The target is a DUF3658 domain-containing protein from Pseudomonadota, or possibly one domain of it: MSSTDALDNFILDAVDSSWQKVAMVVAKAITDQGLEFPKSEDDAEFVASRIRLLVQAGHLEAAGDVSNWRFSEIRRAAISAGAA

The starting antibody Fv, numbered sequentially along each chain: VH: EVQLQESGPSLVKPSQTLSLTCSVTGDSITDNIWSWIRKFPGNKLEYMGYILNERLIFYHPSLKSRISITRDTSKNQHYLQLSSVTTEDTATYYCANEDDGYWGEGTLVTVSA VL: DIVLTQSPATLSVTPGDSVSLSCRASQSVSRYLHWYQQKSHESPRLLIKYATQLQSGIPSRFSGSGSGTDFTLSINSVETEDFGMYFCQQLSTDLITFGGGTKLEIK

Predicted complex (target, then binder):
Amino acid sequence: MSSTDALDNFILDAVDSSWQKVAMVVAKAITDQGLEFPKSEDDAEFVASRIRLLVQAGHLEAAGDVSNWRFSEIRRAAISAGAA
Amino acid sequence: EVQLQESGPSLVKPSQTLSLTCSVTGDSITDNIWSWIRKFPGNKLEYMGYILNERLIFYHPSLKSRISITRDTSKNQHYLQLSSVTTEDTATYYCANEDDGYWGEGTLVTVSA
Amino acid sequence: DIVLTQSPATLSVTPGDSVSLSCRASQSVSRYLHWYQQKSHESPRLLIKYATQLQSGIPSRFSGSGSGTDFTLSINSVETEDFGMYFCQQLSTDLITFGGGTKLEIK
């Protein structure tokens, strides 16, 4: 099992200050050969859950509700405190 | 410049599978979300689904039992298959880049005996 | 399903007029509303995403406003190339729907 730290770092490295589709970041993560996921879980939903946590923690900003991740966007927060 | 072009048969018989190709030029399909939308007679639009890659595909719930969206990255193409068609599937079918919101020119498919 | 009702169905104007096109949702869609333009014999193109965000390359005479259930696309000083169909689209749920469209035509 890869640590959730590795996935969180992958997400943060894939997302810059420009708005990006959450679904694109999910797709890249689930096809990355260096990441491992819980065996009995939907990989895409697991990645989406980590993205929601990174938004809640102020590392990412969301356009819209990240619970509807198939159609929402994210970007890096300007500072760790979530400033634009 | 990114361009999208739909192609496939213009006439399909009921109960057959409708198969369309979206050819993309000017950029690689691997870095975008590619969708299919159709427009019925009377200008009613219906979102059908999208593909990012083989592990992440979305199908509109109203079509989930009949739809398949696939891609071939070596040809820079994506494909729509809609099974068990009826005359109610007669529409102009568009492929689109989800990020840019740019659609292809569309192709009319008529389902008729 | 969330129904989007666009009004008016047809709007006839003279170039130079400023206009507002309405899209009303049957329930709240927050800001998950896009606006598209389709001119005669052309492909649709995205104008506004998430109710207010002007798409890159779209002239600044276009703007969007609203949230929840009531949305407006505004065109300040209509130009001859602006005539055509305008559609709204909501993406607040997996059951994505479009409005019926407003035709903008020359008076």
């Amino acid at each position: 099992m890869s640590s959730t730290d590795a996935l969180d770092n992958f997400i943060l490295d894939a997302v810059d200050s420009s708005w990006q589709k959450v679904a694109m970041v999910v797709a890249k993560a689930i096809t990355d050969q260096g990441l491992e996921f819980p065996k009995s879980e939907d990989d895409a939903e697991f990645v989406a859950s980590r993205i929601r946590l990174l938004v809640q923690a102020g590392h990412l900003e969301a356009a819209g509700d990240v619970s509807n991740w198939r159609f929402s966007e994210i970007r890096r927060a300007a500072i760790s405190a979530g400033a634009a | 410049e990114v361009q999208l072009q739909e192609s496939g048969p213009s006439l399909v018989k009921p109960s057959q599978t409708l198969s369309l190709t979206c050819s993309v030029t000017g950029d690689s399909i691997t870095d975008n979300i590619w969708s299919w939308i159709r427009k019925f007679p009377g200008n009613k639009l219906e979102y059908m689904g999208y593909i990012l890659n083989e592990r992440l595909i979305f199908y509109h719930p109203s079509l989930k039992s009949r739809i398949s969206i696939t891609r071939d990255t070596s040809k820079n193409q994506h494909y729509l298959q809609l099974s068990s068609v009826t005359t109610e599937d007669t529409a102009t079918y568009y492929c689109a880049n989800e990020d840019d919101g740019y659609w292809g020119e569309g192709t009319l498919v008529t389902v008729s005996a | 399903d969330i129904v989007l009702t666009q009004s008016p169905a047809t709007l006839s104007v003279t170039p130079g007029d400023s206009v507002s096109l309405s899209c009303r949702a049957s329930q709240s869609v927050s800001r998950y509303l896009h606006w598209y333009q389709q001119k005669s014999h052309e492909s649709p193109r995205l104008l506004i995403k998430y109710a207010t965000q002007l798409q890159s390359g779209i002239p600044s005479r276009f703007s969007g406003s609203g949230s929840g259930t009531d949305f407006t696309l505004s065109i300040n000083s209509v130009e001859t190339e602006d005539f055509g169909m305008y559609f709204c689209q909501q993406l607040s749920t997996d059951l994505i729907t479009f409005g019926g469209g407003t035709k903008l035509e020359i008076k």

All structures and binding effects here come from calculation, not from experiment.

Problem: VH L56 rests against target A23, V26, A27 and W69, VH F58 lies on target R70 and F71, and VH D31 grazes target M24. What does VH D31→M + L56→Y + F58→D do?

Solution: Predicted binding is reduced, and no reliable complex emerges. A bulkier ring at VH 56 or a charge replacing the ring at VH 58 could each disturb hydrophobic packing, but their effects cannot be separated.

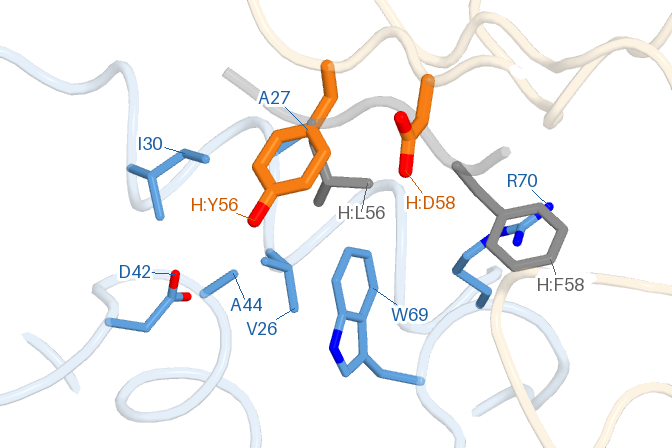
VH L56→Y + F58→D near target V26, A27, W69 and R70, with old side chains gray, new ones orange and target residues blue. Here and below, any dashes link polar atoms that lie close in one sampled model; a bond that most other predictions lack is treated as absent in the text.

Problem: VH N53 hydrogen-bonds to the backbone of target A27. How does VH N53→Q fare?

Solution: It is strongly disfavored by the calculation, which cannot settle on a binding mode. Glutamine keeps the amide but adds a methylene, probably overshooting a backbone partner that has little freedom to move.

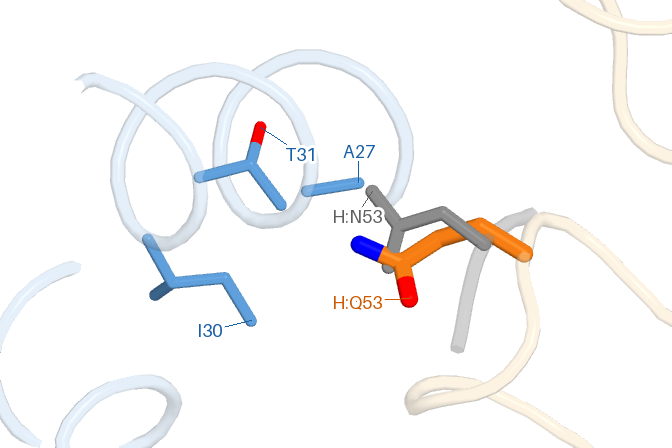
VH N53→Q beside target A27, I30 and T31.

Problem: VH F58 covers target R70 and F71. VL Y32 lies along target G64 and D65, bonding to the latter's backbone, and the backbone of VL S92 bonds to target N68. What follows from VH F58→N + VL Y32→R + S92→D?

Solution: Predicted affinity falls sharply, with no trustworthy placement of the antibody. Trading two aromatic rings for polar or charged groups plausibly removes too much packing surface.

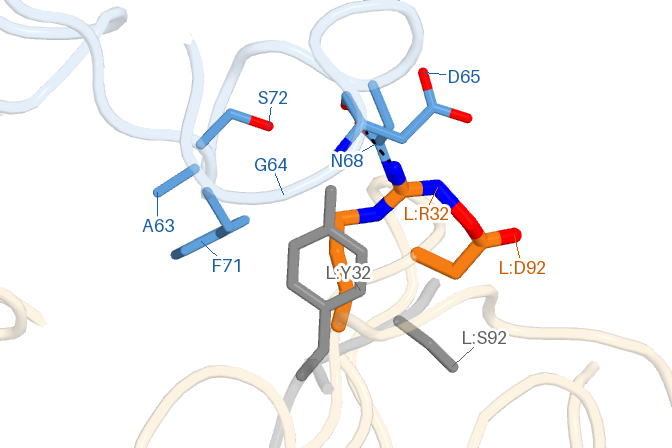
VL Y32→R + S92→D with target G64, D65, N68 and F71.

Problem: VH Y50 touches target F71 and bonds to the backbone of target R70. VH L52 covers target A23, M24 and A27, while VH R55 contacts target I30, bonds to its backbone and forms a salt bridge with target D43. What about VH Y50→V + L52→K + R55→P?

Solution: The modelled interface deteriorates badly, leaving the pose uncertain. Valine and proline cannot make the old side-chain bonds, and lysine brings charge to a nonpolar patch. Any of these could be responsible.

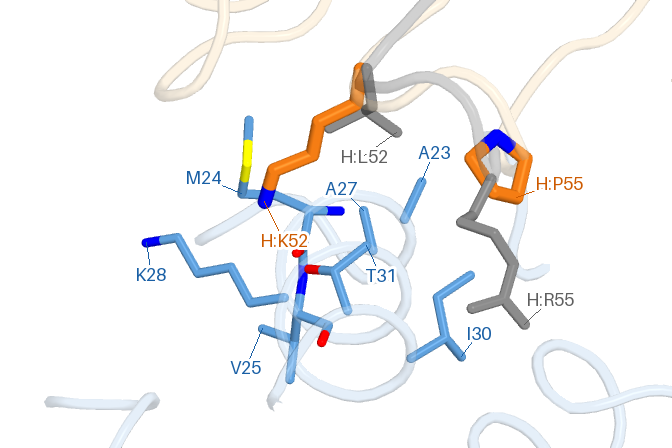
VH R55→P + L52→K, overlaid on the earlier pose, with target A23, M24, A27 and I30.

Problem: VL D94, in CDR-L3, only brushes target N68 and F71. What happens with VL D94→M?

Solution: Predicted binding is greatly reduced, and the complex is no longer modelled reliably. Such faint contacts do not explain this. The aspartate may support the loop's shape or complement the positive charge of nearby target R70.

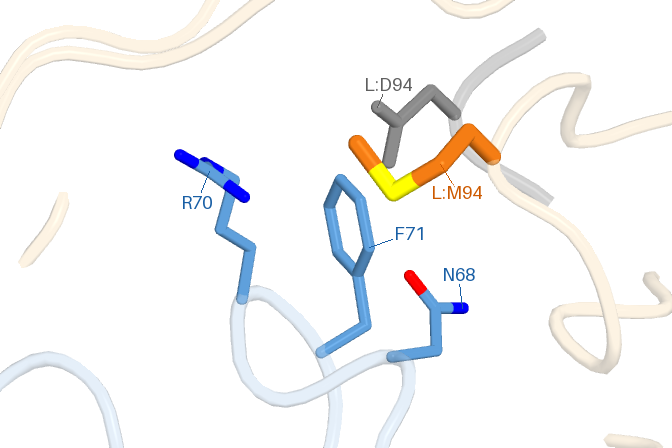
VL D94→M near target N68, R70 and F71.

Problem: VL I96 sits against the ring of target F71. What is the effect of VL I96→V?

Solution: Predicted affinity rises, and this design becomes the running best. Valine keeps the contact with one carbon fewer. Several binder side chains surround target F71, so a smaller branched one may ease crowding.

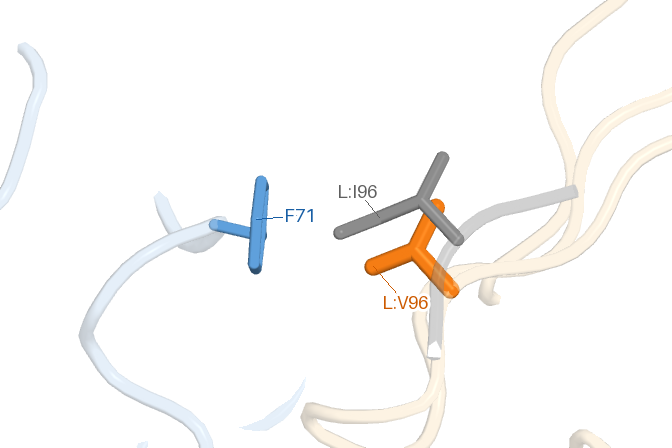
VL I96→V against target F71.

Problem: VH L52 and L56 share the target helix around A23 and A27. VH D99 forms a salt bridge with target K21 but lies near the like charge of target E73, and VL S92 now just skims target D65 and N68. How does VH L52→F + L56→R + D99→L + VL S92→F compare?

Solution: The calculation heavily disfavors it and finds no dependable pose. Added bulk, a charge on the hydrophobic helix face and a lost salt bridge are all possible causes.

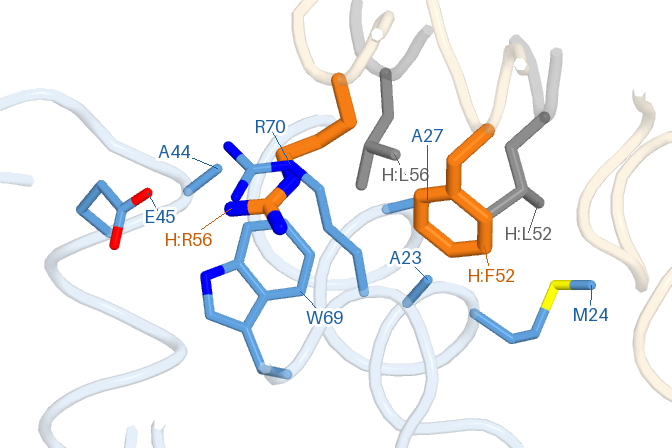
VH L56→R + L52→F, overlaid on the earlier pose, with target A23, M24, A27 and W69.

Problem: VL L91 touches target F71, and its backbone bonds to target N68. What does VL L91→N do?

Solution: Predicted affinity drops steeply, and the binding mode becomes unclear. Asparagine could still offer the backbone bond, so the likelier trouble is a polar amide, with no methyl group, beside the phenyl ring.

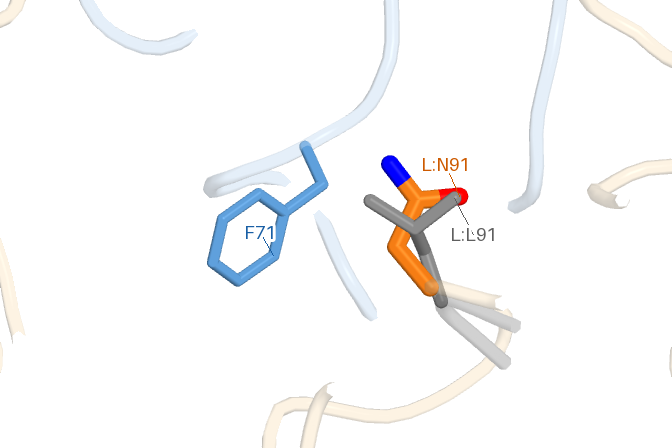
VL L91→N beside target F71.

Problem: In the running best, VL D94 forms a salt bridge with target R70 and VL V96 touches target F71. VL Q53 grazes target W19 and A63, and VL T93 grazes target N68. What comes of VL Q53→E + T93→S + D94→S + V96→I?

Solution: The modelled interface deteriorates severely, with no convincing pose. Serine cannot make the salt bridge, and isoleucine undoes the earlier gain. Both probably contribute, though neither is isolated here.

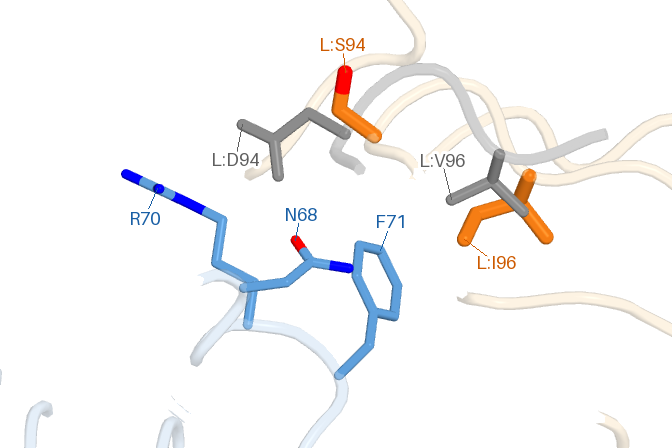
VL D94→S + V96→I with target N68, R70 and F71.

Problem: VH R55 leans on target I30 and T31. VL Y50 covers target A63, G64 and E73 and bonds to the backbone of target F71, while VL D94 and V96 meet target R70 and F71. What about VH R55→P + VL Y50→W + D94→K + V96→P?

Solution: Predicted binding is much reduced, and the antibody cannot be placed with confidence. Lysine would face a like charge at target R70, tryptophan lacks the tyrosine hydroxyl, and two prolines may distort their loops. The blame cannot be divided.

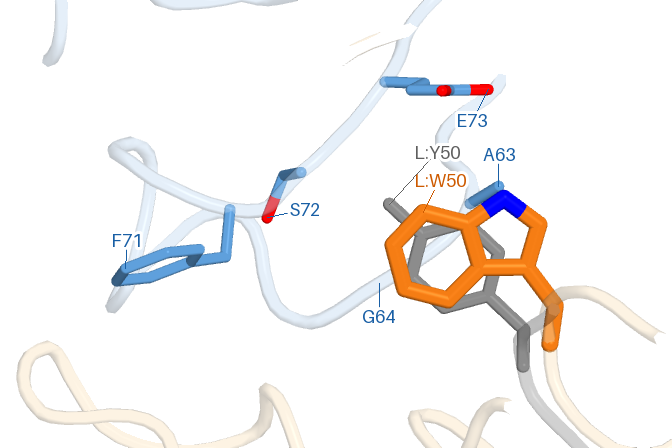
VL Y50→W, overlaid on the earlier pose, with target A63, G64, F71 and E73.

Problem: VH F58 lies against target R70 and F71. How does VH F58→L fare on its own?

Solution: It is strongly disfavored by the calculation, with no well-defined complex. Leucine is hydrophobic too, so the flat aromatic ring itself seems to matter. That also fits the designs carrying aspartate or asparagine here.

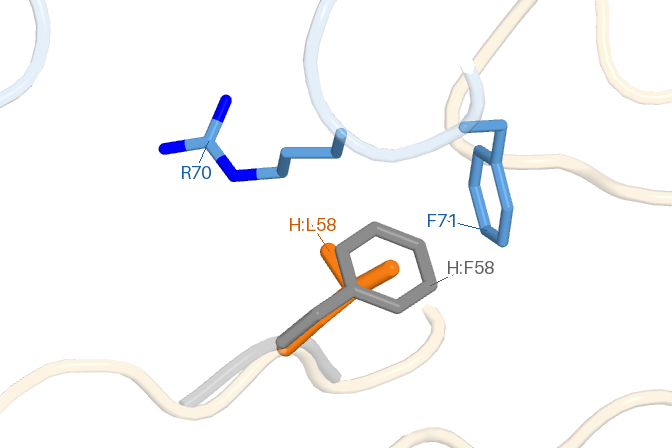
VH F58→L with target R70 and F71.

Problem: VH L52 covers target A23, M24 and A27, VL Y32 lies along target G64 and D65, and VL S92 skims target D65 and N68. What follows from VH L52→V + VL Y32→F + S92→A?

Solution: Predicted affinity rises substantially, and all three changes enter the running best. Valine and phenylalanine keep their predecessors' contacts. The backbone of VL A92 bonds to target N68, and VH N53 regains its bond to the backbone of target A27. Trimming these side chains may let the surfaces sit closer, though the credit belongs to the set.

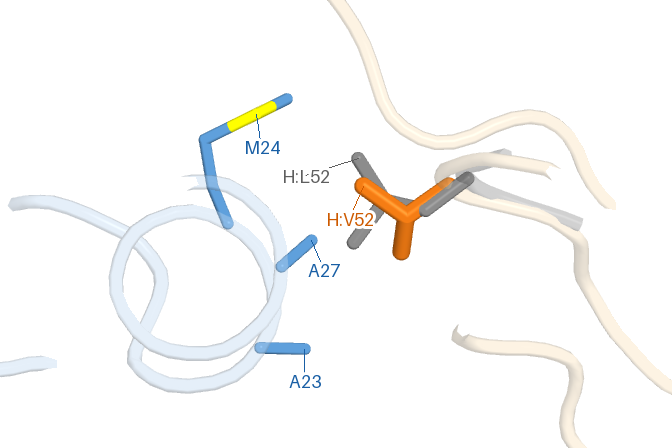
VH L52→V against target A23, M24 and A27.

Problem: VH D31 grazes target M24, and VL R31 makes no consistent contact with the target. What is the effect of VH D31→N + VL R31→N?

Solution: The modelled interface improves, and both changes are kept. The asparagines touch only lightly, VH N31 at target M24 and VL N31 at target G64 and D65. However, VL F32 now also reaches target N68 and F71, and VL K49 settles against target E73. The benefit may therefore be indirect, through better seating of neighboring residues.

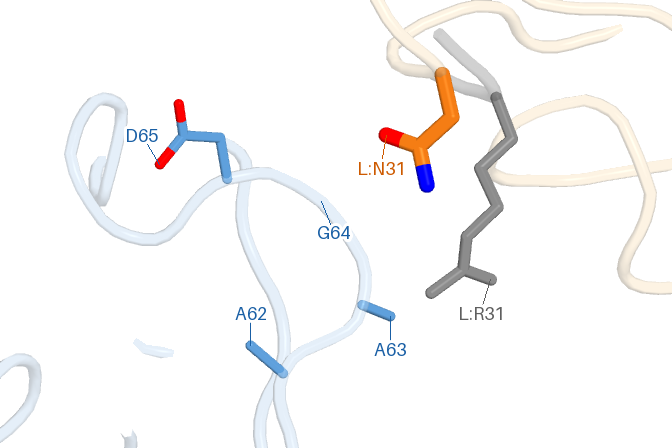
VL R31→N near target A63, G64 and D65.

Problem: VL Q53 brushes target W19 and A63. What happens with VL Q53→M?

Solution: Predicted binding is essentially unchanged, so glutamine stays. Methionine does lie against target W19, but an extra contact at the rim apparently adds little.

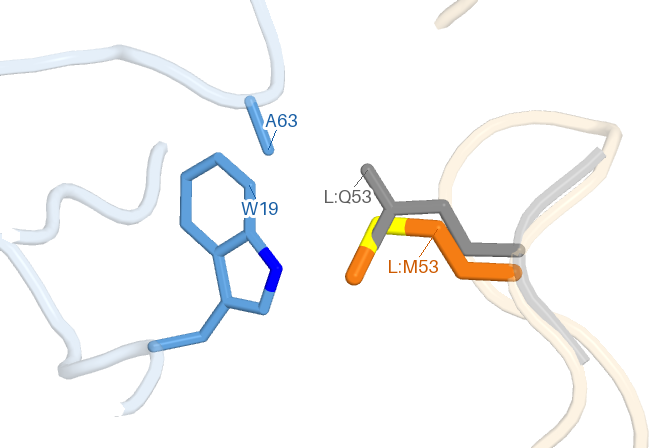
VL Q53→M near target W19 and A63.

Problem: In the running best, VH R55 touches target I30 and T31, bonds to the backbone of that I30 and forms a salt bridge with target D43. What does VH R55→V do?

Solution: Predicted affinity falls. Valine retains only the contact with target I30. Across the interface, VL K49 loses its packing against target E73, and VL Y50 its bond to that residue's backbone. Arginine's reach and charge probably help hold the whole Fv in position.

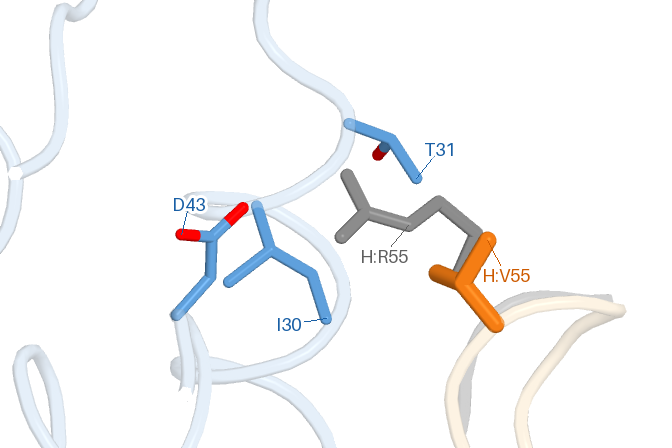
VH R55→V with target I30, T31 and D43.

Problem: VH N32 grazes target M24, and VH I33 contacts target K21, A23 and M24. VL T52 has no regular partner, while VL L91 touches target F71 and bonds through its backbone to target N68. How does VH N32→Y + I33→V + VL T52→S + L91→T compare?

Solution: It is favored by the calculation and becomes the running best. VH V33 keeps target K21 and M24, VH Y32 still only grazes that methionine, and VL S52 stays clear. VL T91 preserves both interactions, perhaps because threonine, unlike asparagine, offers the ring a methyl group.

VL Y50 loses its bond to the backbone of target E73, but VL K49 is no longer close to the like charge of target K21. That relief may help, although no single change can be credited.

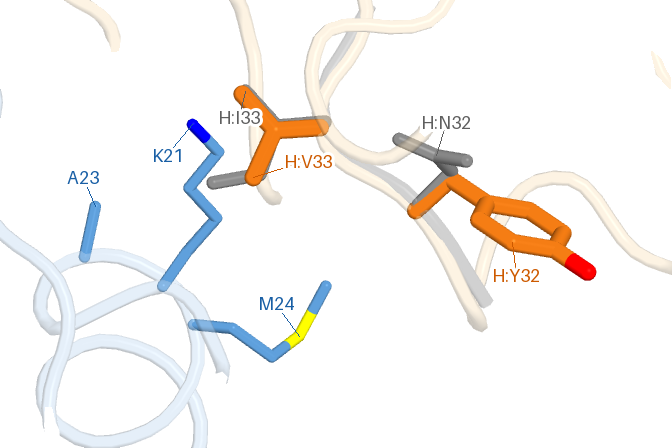
VH I33→V + N32→Y with target K21, A23 and M24.

Problem: VH Y32 skims target M24. VH Y50 contacts target A23 and F71 and bonds to the backbone of target R70, and VH V52 covers target A23, M24 and A27. What about VH Y32→T + Y50→F + V52→L?

Solution: Predicted binding is greatly reduced. Threonine and leucine keep the old contacts, but phenylalanine touches only target F71, and VL A92 loses its backbone bond to target N68. The missing hydroxyl is a likely cause, possibly compounded by the larger side chain at VH 52.

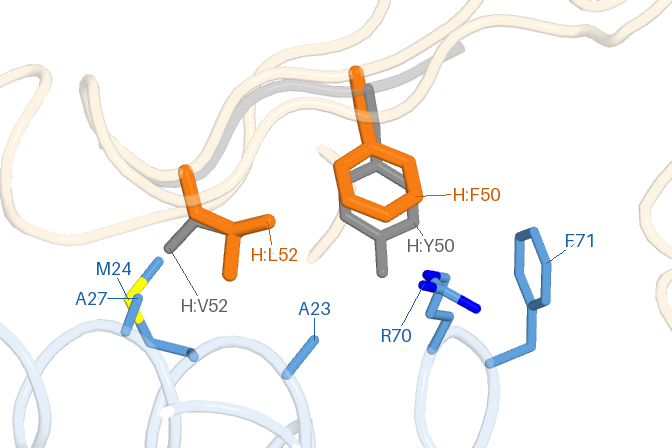
VH V52→L + Y50→F with target A23, M24, A27, R70 and F71.

The best design overall carries VH D31→N + N32→Y + I33→V + L52→V and VL R31→N + Y32→F + T52→S + L91→T + S92→A + I96→V. Its predicted binding is far better than at the start, and its interface is modelled with confidence.

Its sequence: VH: EVQLQESGPSLVKPSQTLSLTCSVTGDSITNYVWSWIRKFPGNKLEYMGYIVNERLIFYHPSLKSRISITRDTSKNQHYLQLSSVTTEDTATYYCANEDDGYWGEGTLVTVSA VL: DIVLTQSPATLSVTPGDSVSLSCRASQSVSNFLHWYQQKSHESPRLLIKYASQLQSGIPSRFSGSGSGTDFTLSINSVETEDFGMYFCQQTATDLVTFGGGTKLEIK

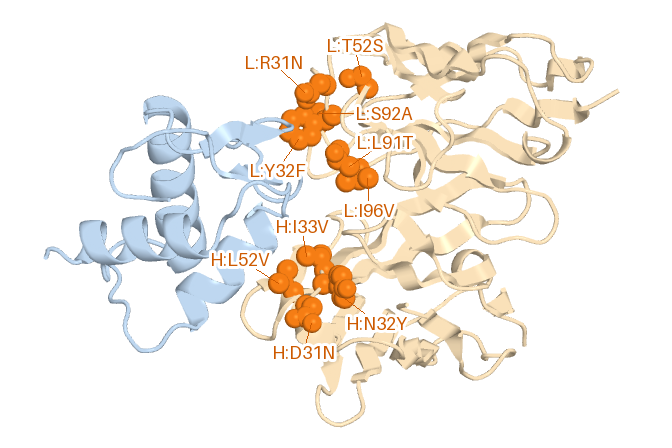
The final complex, with the target pale blue, the binder pale orange and side chains that differ from the start as orange spheres.

The predictions favor a close fit around target F71, with aromatic rings at VH 47, 50 and 58 and VL 32, and compact branched side chains at VL 91 and 96. Along the target helix from A23 to A27, they favor modest hydrophobic residues: valine at VH 33 and 52, and leucine at VH 56.

The preferred polar groups reach specific partners. VH Y50, N53 and R55 and VL Y50 bond to the target backbone at R70, A27, I30 and F71 respectively, while the backbones of VL T91 and A92 engage target N68. VH R55 and VL K49 pair with target D43 and E73, and VL 94 is best left as aspartate.

The calculations argue against lengthening VH N53, removing the ring at VH 58, shortening VH R55 or placing an amide at VL 91. Less directly, since these changes came in groups, they also discourage added bulk or charge on the helix face, prolines in the contact loops and loss of the VH Y50 hydroxyl.